Interviewer: The target is a bacterial GTP pyrophosphokinase family protein.

Target sequence: MENTMKNYEDVDSWKTIMFLYNSALKEVGTKLEILNDEFQHVHKYNPIEHIKTRIKTPESIVKKLRRYGYEISIENMVKYINDIAGVRLICSFTSDIYRLAEMIGNQSDLKVLSIKDYIKNPKESGYKSYHMLVSVPIFLSDSVVDTKVEIQIRTIAMDFWASLEHKIYYKFEGDAPDYISRDLRECAEMVSTLDEKMLSLNEAIQECLEKQEELNMSTKTKESNRQDQRVLQGLD

Starting nanobody, numbered sequentially: QVQLVESGGGLVQPGRSLRLSCAASGYSGLYILMAWYRQAPGKQRELVASILIFGLTSYADSVKGRFTISRDNGKNTVYLQMNSLKPEDTAVYYCNVDGEDYWGQGTQVTVSS

A model of the two together, with the target as the first chain:
Amino acid sequence: MENTMKNYEDVDSWKTIMFLYNSALKEVGTKLEILNDEFQHVHKYNPIEHIKTRIKTPESIVKKLRRYGYEISIENMVKYINDIAGVRLICSFTSDIYRLAEMIGNQSDLKVLSIKDYIKNPKESGYKSYHMLVSVPIFLSDSVVDTKVEIQIRTIAMDFWASLEHKIYYKFEGDAPDYISRDLRECAEMVSTLDEKMLSLNEAIQECLEKQEELNMSTKTKESNRQDQRVLQGLD
Amino acid sequence: QVQLVESGGGLVQPGRSLRLSCAASGYSGLYILMAWYRQAPGKQRELVASILIFGLTSYADSVKGRFTISRDNGKNTVYLQMNSLKPEDTAVYYCNVDGEDYWGQGTQVTVSS
């Protein structure tokens, strides 16, 4: 794959572009690690389970360009391939995905270029995820370069499905039997059902905690009022 | 908000030259890929030329040898030098950054005798 890029483009040009994407990946990765650290130190609840970063391989870039029907070039790579620098943000509940997306979108130095909500509109395969394409300023020694990074936000269960789908199709050539694709979509629906149930359980527990806090405050008020009345009446 | 502002168009006779420029208004860093597109009436927008941040260029066959794309990273500006203009070059010219679906007003180039 690297030789294919060399055949069409200058090797130094390719290296410079990949350096910029790697730099953007470091910047976004660090931002998300800082958010994770804040949740760990300041908040009672951390929605982030894992942060994984990756750079798309030259082979994967070429395959994607061919699938899109474009000539293999650095220009087309930059123009049409948005996931060269990818961050996978794994979180606990489906509602956490949207909270994290909002927090990321509010970062003043990130420009949100596009959003694809595959949770509301899953791919035909059953794939579910939330994709944000952002532009990141990379401060170099004498210049600032805006570079694209794709952030994929998923629950643990969504990532489980996506990772295993990849392994099932690893090295497979040709068309898979229909039942494999059908069964994978069935698994995707089971994952969605599991995520929905776990979110409902979490919400139910929060309601129980709120009711307990209300009861505890009411009990403290009644105990305090009874103690104040006894003091005022001179009993004990 | 970043806005792309194209300028330098006009009415010229065949065989003459024009120089287009495009600057980002507002704050932005440098773009990895800058490009010029053109759109003639009733036709789809087409790529004319592109330039990477380190200077590597690419041209549509119809303009090779006549047009030169360049950029000034100090000014975050891309240029299109158009020589030996033909009536076929008549179009609204737009600049573009990183292939994003984001376009300015463009600048009209009309080549007629």

All structures and outcomes here are computed predictions rather than measurements, and real binding may differ.

The first candidate is L52M, in the binder's CDR2. What happens?

Designer: Leu52 rests against the target's Ile74 and Glu75. The candidate ranks worse. Methionine contacts target Ile17 instead, and binder Asp98 loses its backbone hydrogen bond to target Lys148. Branched leucine may fit this helical surface more closely.

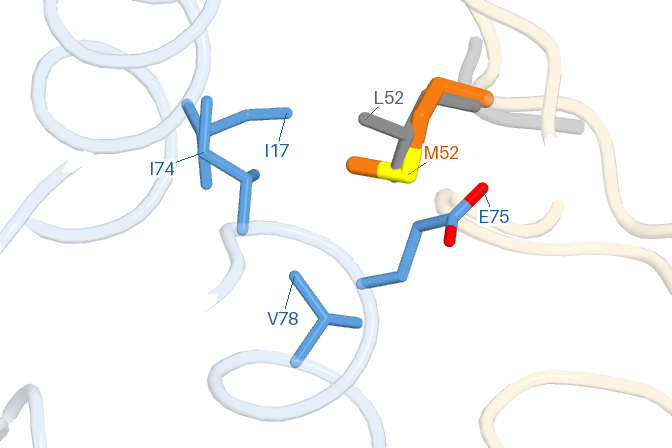
L52M, with the old side chain gray, the new one orange, and target Ile17, Ile74, Glu75 and Val78 blue. In every panel, a dashed line is a polar contact in that particular model; only those that persist from model to model count as bonds in the text.

Interviewer: What about L33W, in CDR1?

Designer: Leu33 lies against the target's Glu75, Val78 and Lys79. Tryptophan is predicted to weaken binding greatly. No reliable pose emerges, perhaps because its double ring is too bulky beside this helix.

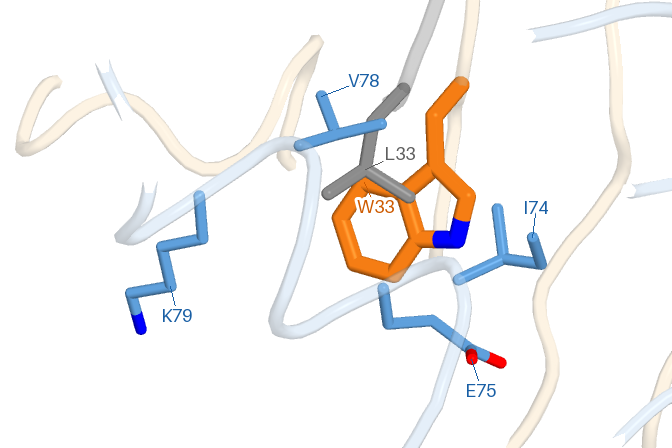
L33W beside target Glu75, Val78 and Lys79.

Interviewer: And L52Y with G99E?

Designer: Leu52 contacts target Ile74 and Glu75, while Gly99 in CDR3 grazes target Lys79. The pair ranks far worse, with no dependable placement. Tyrosine could crowd the helix, or the loop could need glycine's flexibility.

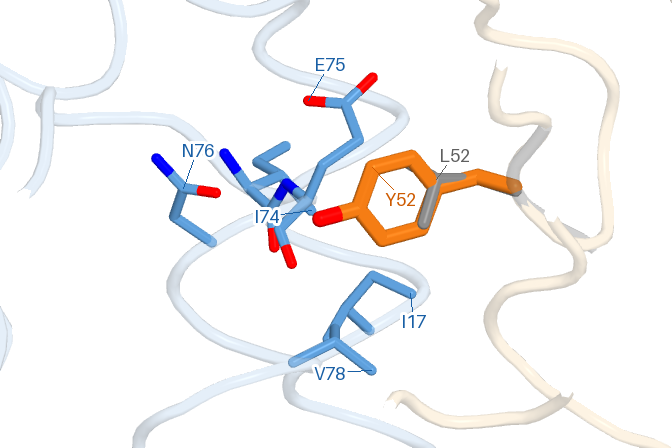
L52Y laid onto the parent's pose, near target Ile17, Ile74 and Glu75.

Interviewer: How do I32H and F54S fare?

Designer: Ile32 in CDR1 nestles among the target's Leu20, Tyr21, Val78 and Thr147, and Phe54 in CDR2 covers target Thr16 and Ile17. Together the substitutions are expected to hurt badly. The pose is uncertain. Polar histidine may suit that largely hydrophobic patch poorly, but its effect is not isolated.

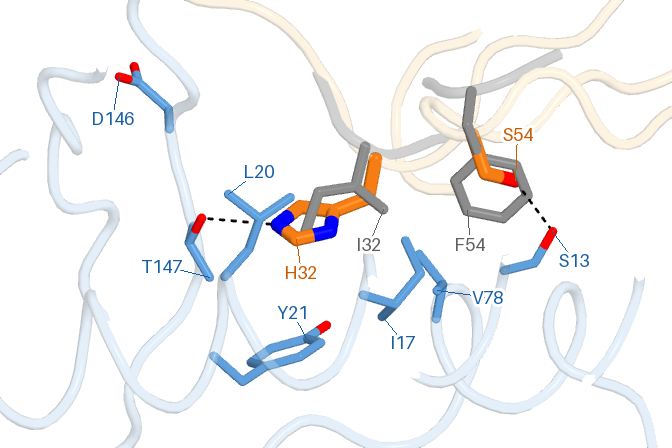
I32H and F54S among target Ile17, Leu20, Tyr21, Val78 and Thr147.

Interviewer: What of G99E with E100D?

Designer: Gly99 only brushes target Lys79, as Glu100 does target Leu113 and Lys148. This candidate is predicted to bind far worse and cannot be placed reliably. Such faint original contacts do not explain the drop, though losing glycine might reshape CDR3.

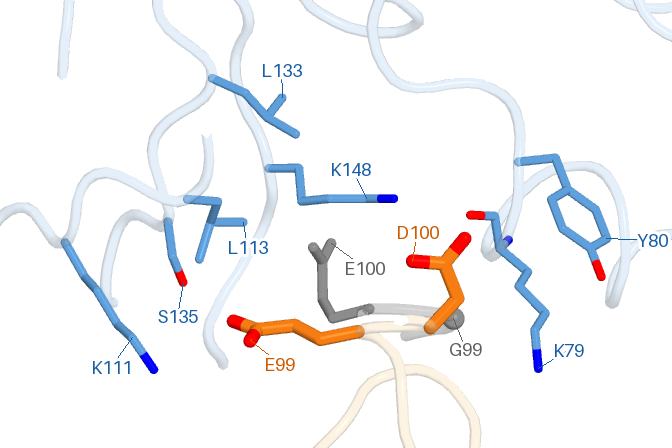
G99E and E100D near target Lys79, Leu113 and Lys148.

Interviewer: And L52F alone?

Designer: It replaces the leucine against target Ile74 and Glu75, and ranks far worse. There is no trustworthy pose. Alongside the methionine and tyrosine candidates, this suggests that leucine's shape matters here and hydrophobicity is not enough.

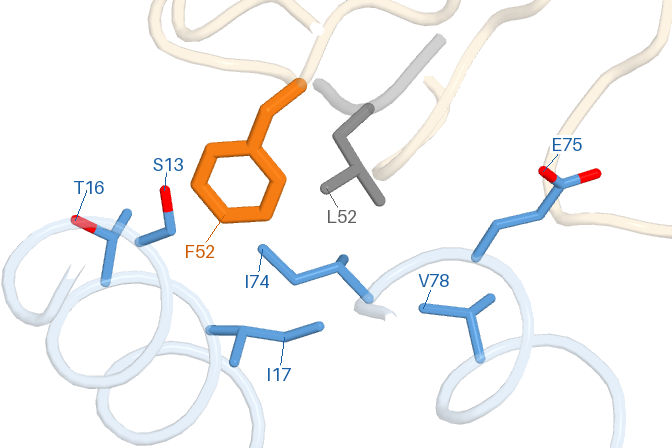
L52F beside target Ile17, Ile74 and Glu75.

Interviewer: What happens with I32Y and I53V?

Designer: Ile32 occupies the patch around target Leu20 and Val78, and Ile53 in CDR2 touches target Val145. Predicted binding is much worse, and the pose is unresolved. Tyrosine may overfill its site, or the shorter valine may give up useful packing.

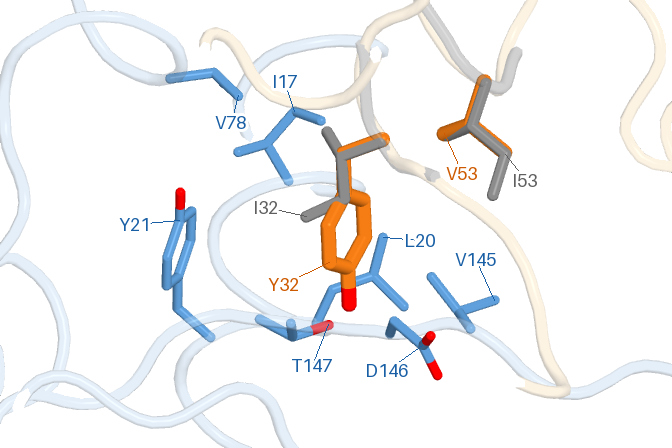
I32Y and I53V laid onto the parent's pose, with target Leu20, Tyr21, Val78 and Val145.

Interviewer: What about G29N with E100Y?

Designer: Gly29 in CDR1 hydrogen-bonds through its backbone to target Asp146, while Glu100 hardly reaches target Leu113 and Lys148. This candidate ranks better and replaces the starting design as the parent.

Asn29 lies against target Val144 and Asp146 and hydrogen-bonds to the latter, while Tyr100 meets target Leu113. Binder Tyr27 also gains packing and a hydrogen bond with Asp146, although binder Asp98 loses its bond to Lys148. Either the richer polar network or the new hydrophobic contact could be responsible.

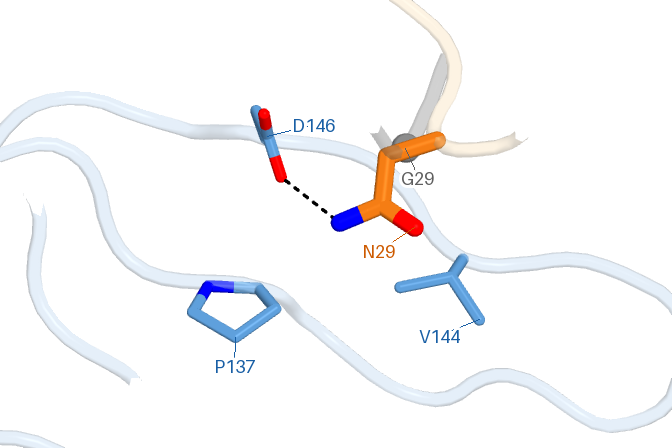
G29N beside target Pro137, Val144 and Asp146.

Interviewer: On that parent, how do Y27R and F54A fare?

Designer: Tyr27 in CDR1 hydrogen-bonds to target Lys111 and Asp146 and leans on the latter. Phe54 touches target Thr16. The pair is predicted to weaken binding.

Arg27 bonds to the backbone of target Asp109 and contacts target Pro137, while Ala54 meets target Ser13. Binder Ser28 takes over Asn29's contacts with target Val144 and Asp146. That rearrangement may be costly, but alanine could contribute too.

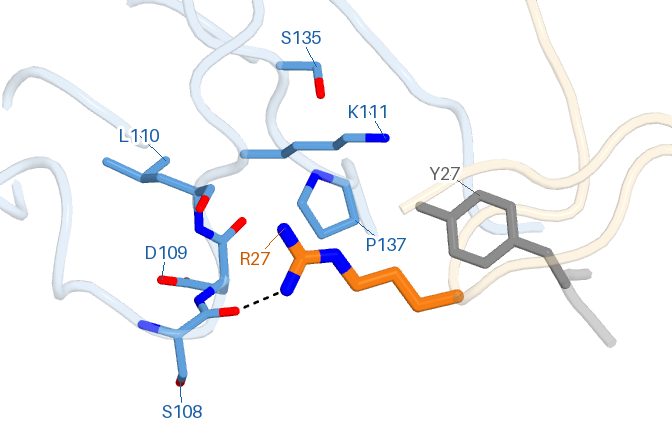
Y27R with the parent laid onto the new pose, near target Asp109, Lys111 and Pro137.

Interviewer: And S50K with F54G?

Designer: Ser50 in CDR2 skims target Glu75, and Phe54 rests on target Thr16. The result ranks far worse, without a credible pose. Lysine may lack room despite the nearby opposite charge, or glycine may loosen the loop.

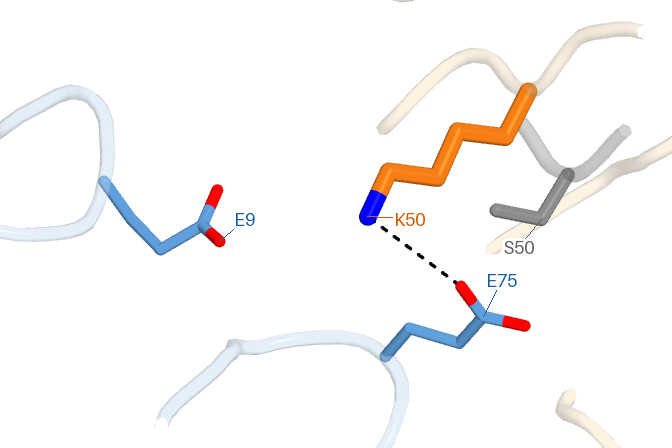
S50K near target Glu9 and Glu75.

Interviewer: What does I32W do?

Designer: In this parent, Ile32 contacts the target's Ile17, Leu20, Tyr21, Val78 and Thr147. Tryptophan is expected to hurt greatly, and no convincing pose appears. As the histidine and tyrosine candidates also suggest, this site probably prefers a compact aliphatic side chain to a ring.

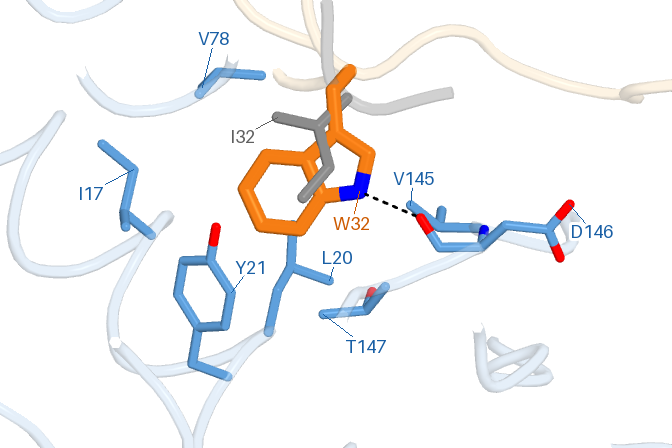
I32W among target Ile17, Leu20, Tyr21, Val78 and Thr147.

Interviewer: How about S58L?

Designer: Ser58 in CDR2 sits against target Glu75. The candidate is predicted to bind worse. Leucine touches the same residue, so the contacts offer no explanation, though a charged neighbour may favor polar serine.

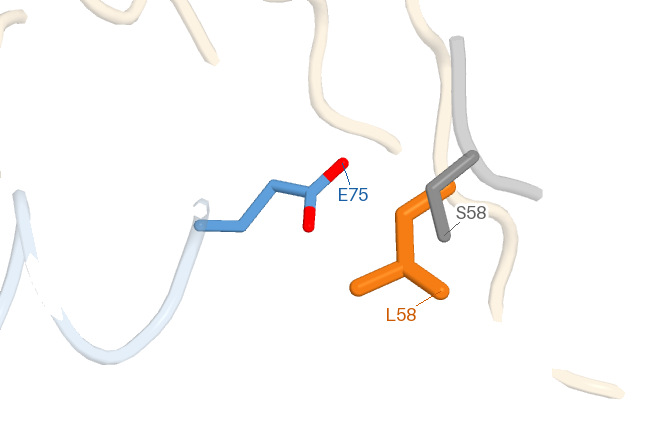
S58L beside target Glu75.

Interviewer: And L30I?

Designer: Leu30 in CDR1 forms backbone-to-backbone hydrogen bonds with target Val144 and Asp146 and rests on Val145 between them. Isoleucine ranks worse. It keeps those contacts, but binder Ile32 loses touch with target Tyr21. Branching nearer the backbone may nudge the loop.

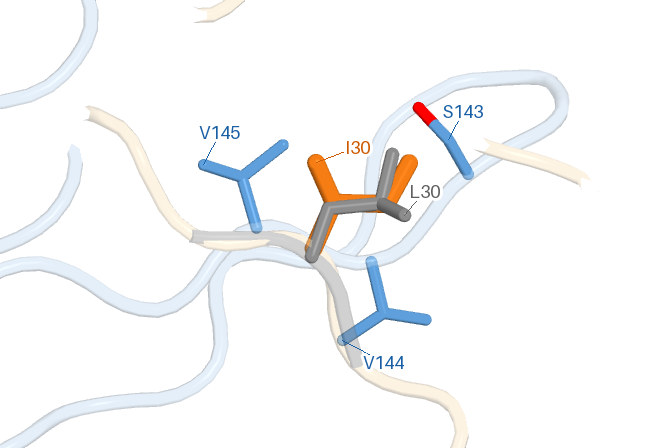
L30I alongside target Ser143, Val144 and Val145.

Interviewer: What of Y31F with Y100L?

Designer: Tyr31 in CDR1 just grazes target Asp146, and Tyr100 lies on target Leu113. The pair is predicted to strengthen binding, so both pass into the new parent. Phe31 and Leu100 keep the same contacts, leaving the gain unexplained. Both substitutions remove a hydroxyl group, but neither can be credited alone.

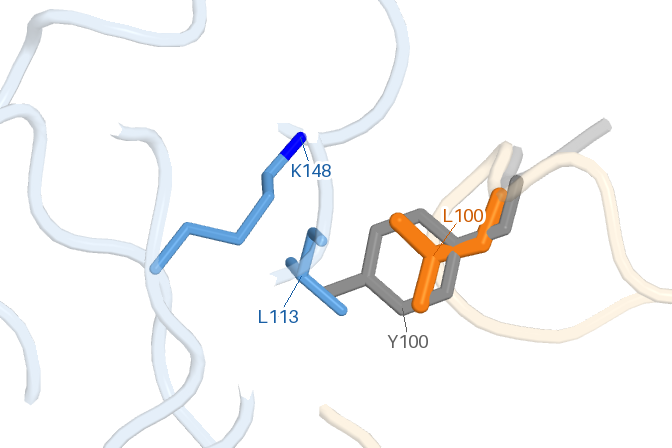
Y100L near target Leu113 and Lys148.

Interviewer: What happens with F54T?

Designer: Phe54 contacts target Thr16. Threonine is expected to help, and is kept. It packs against target Ser13 and Thr16 and hydrogen-bonds to Ser13, so a small, branched, polar residue seems to suit this polar stretch of helix. Serine, alanine and glycine appear here only alongside other substitutions, so those candidates do not show that a ring is needed.

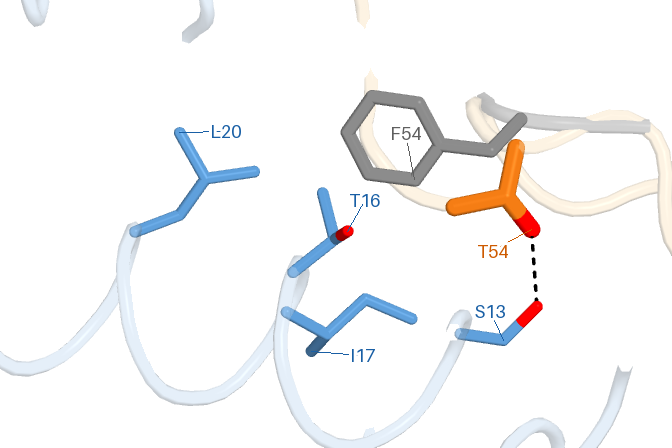
F54T beside target Ser13, Thr16, Ile17 and Leu20.

Interviewer: Which design ranks best overall?

Designer: That one, which carries G29N, Y31F, F54T and E100L relative to the start and ranks far better than it.

Final sequence: QVQLVESGGGLVQPGRSLRLSCAASGYSNLFILMAWYRQAPGKQRELVASILITGLTSYADSVKGRFTISRDNGKNTVYLQMNSLKPEDTAVYYCNVDGLDYWGQGTQVTVSS

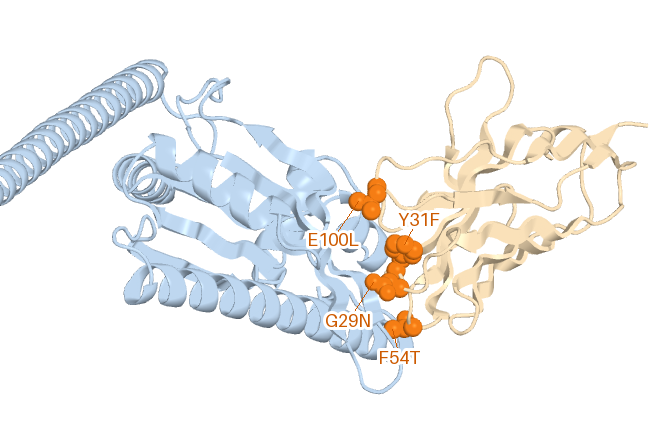
The final complex, with the target pale blue, the binder pale orange and side chains that differ from the start as orange spheres.

Interviewer: What does this target want from a binder?

Designer: The predictions favor a CDR1 that pairs with the target's Val144 to Asp146 strand through Leu30, with binder Tyr27 and Asn29 hydrogen-bonding to Asp146. They favor aliphatic side chains against the target's helices, supplied by binder Ile32, Leu33 and Leu52. Around that core, they prefer threonine at binder position 54 and serine at 58. The best design also sets Ile53 on target Val145 and Leu100 on target Leu113, and bonds framework Tyr37 to target Lys79.

They disfavor aromatic rings at binder positions 32, 33 and 52 most clearly, and also methionine at 52, isoleucine at 30 and leucine at 58. Keeping binder Gly99 looks prudent, although that evidence comes only from paired substitutions.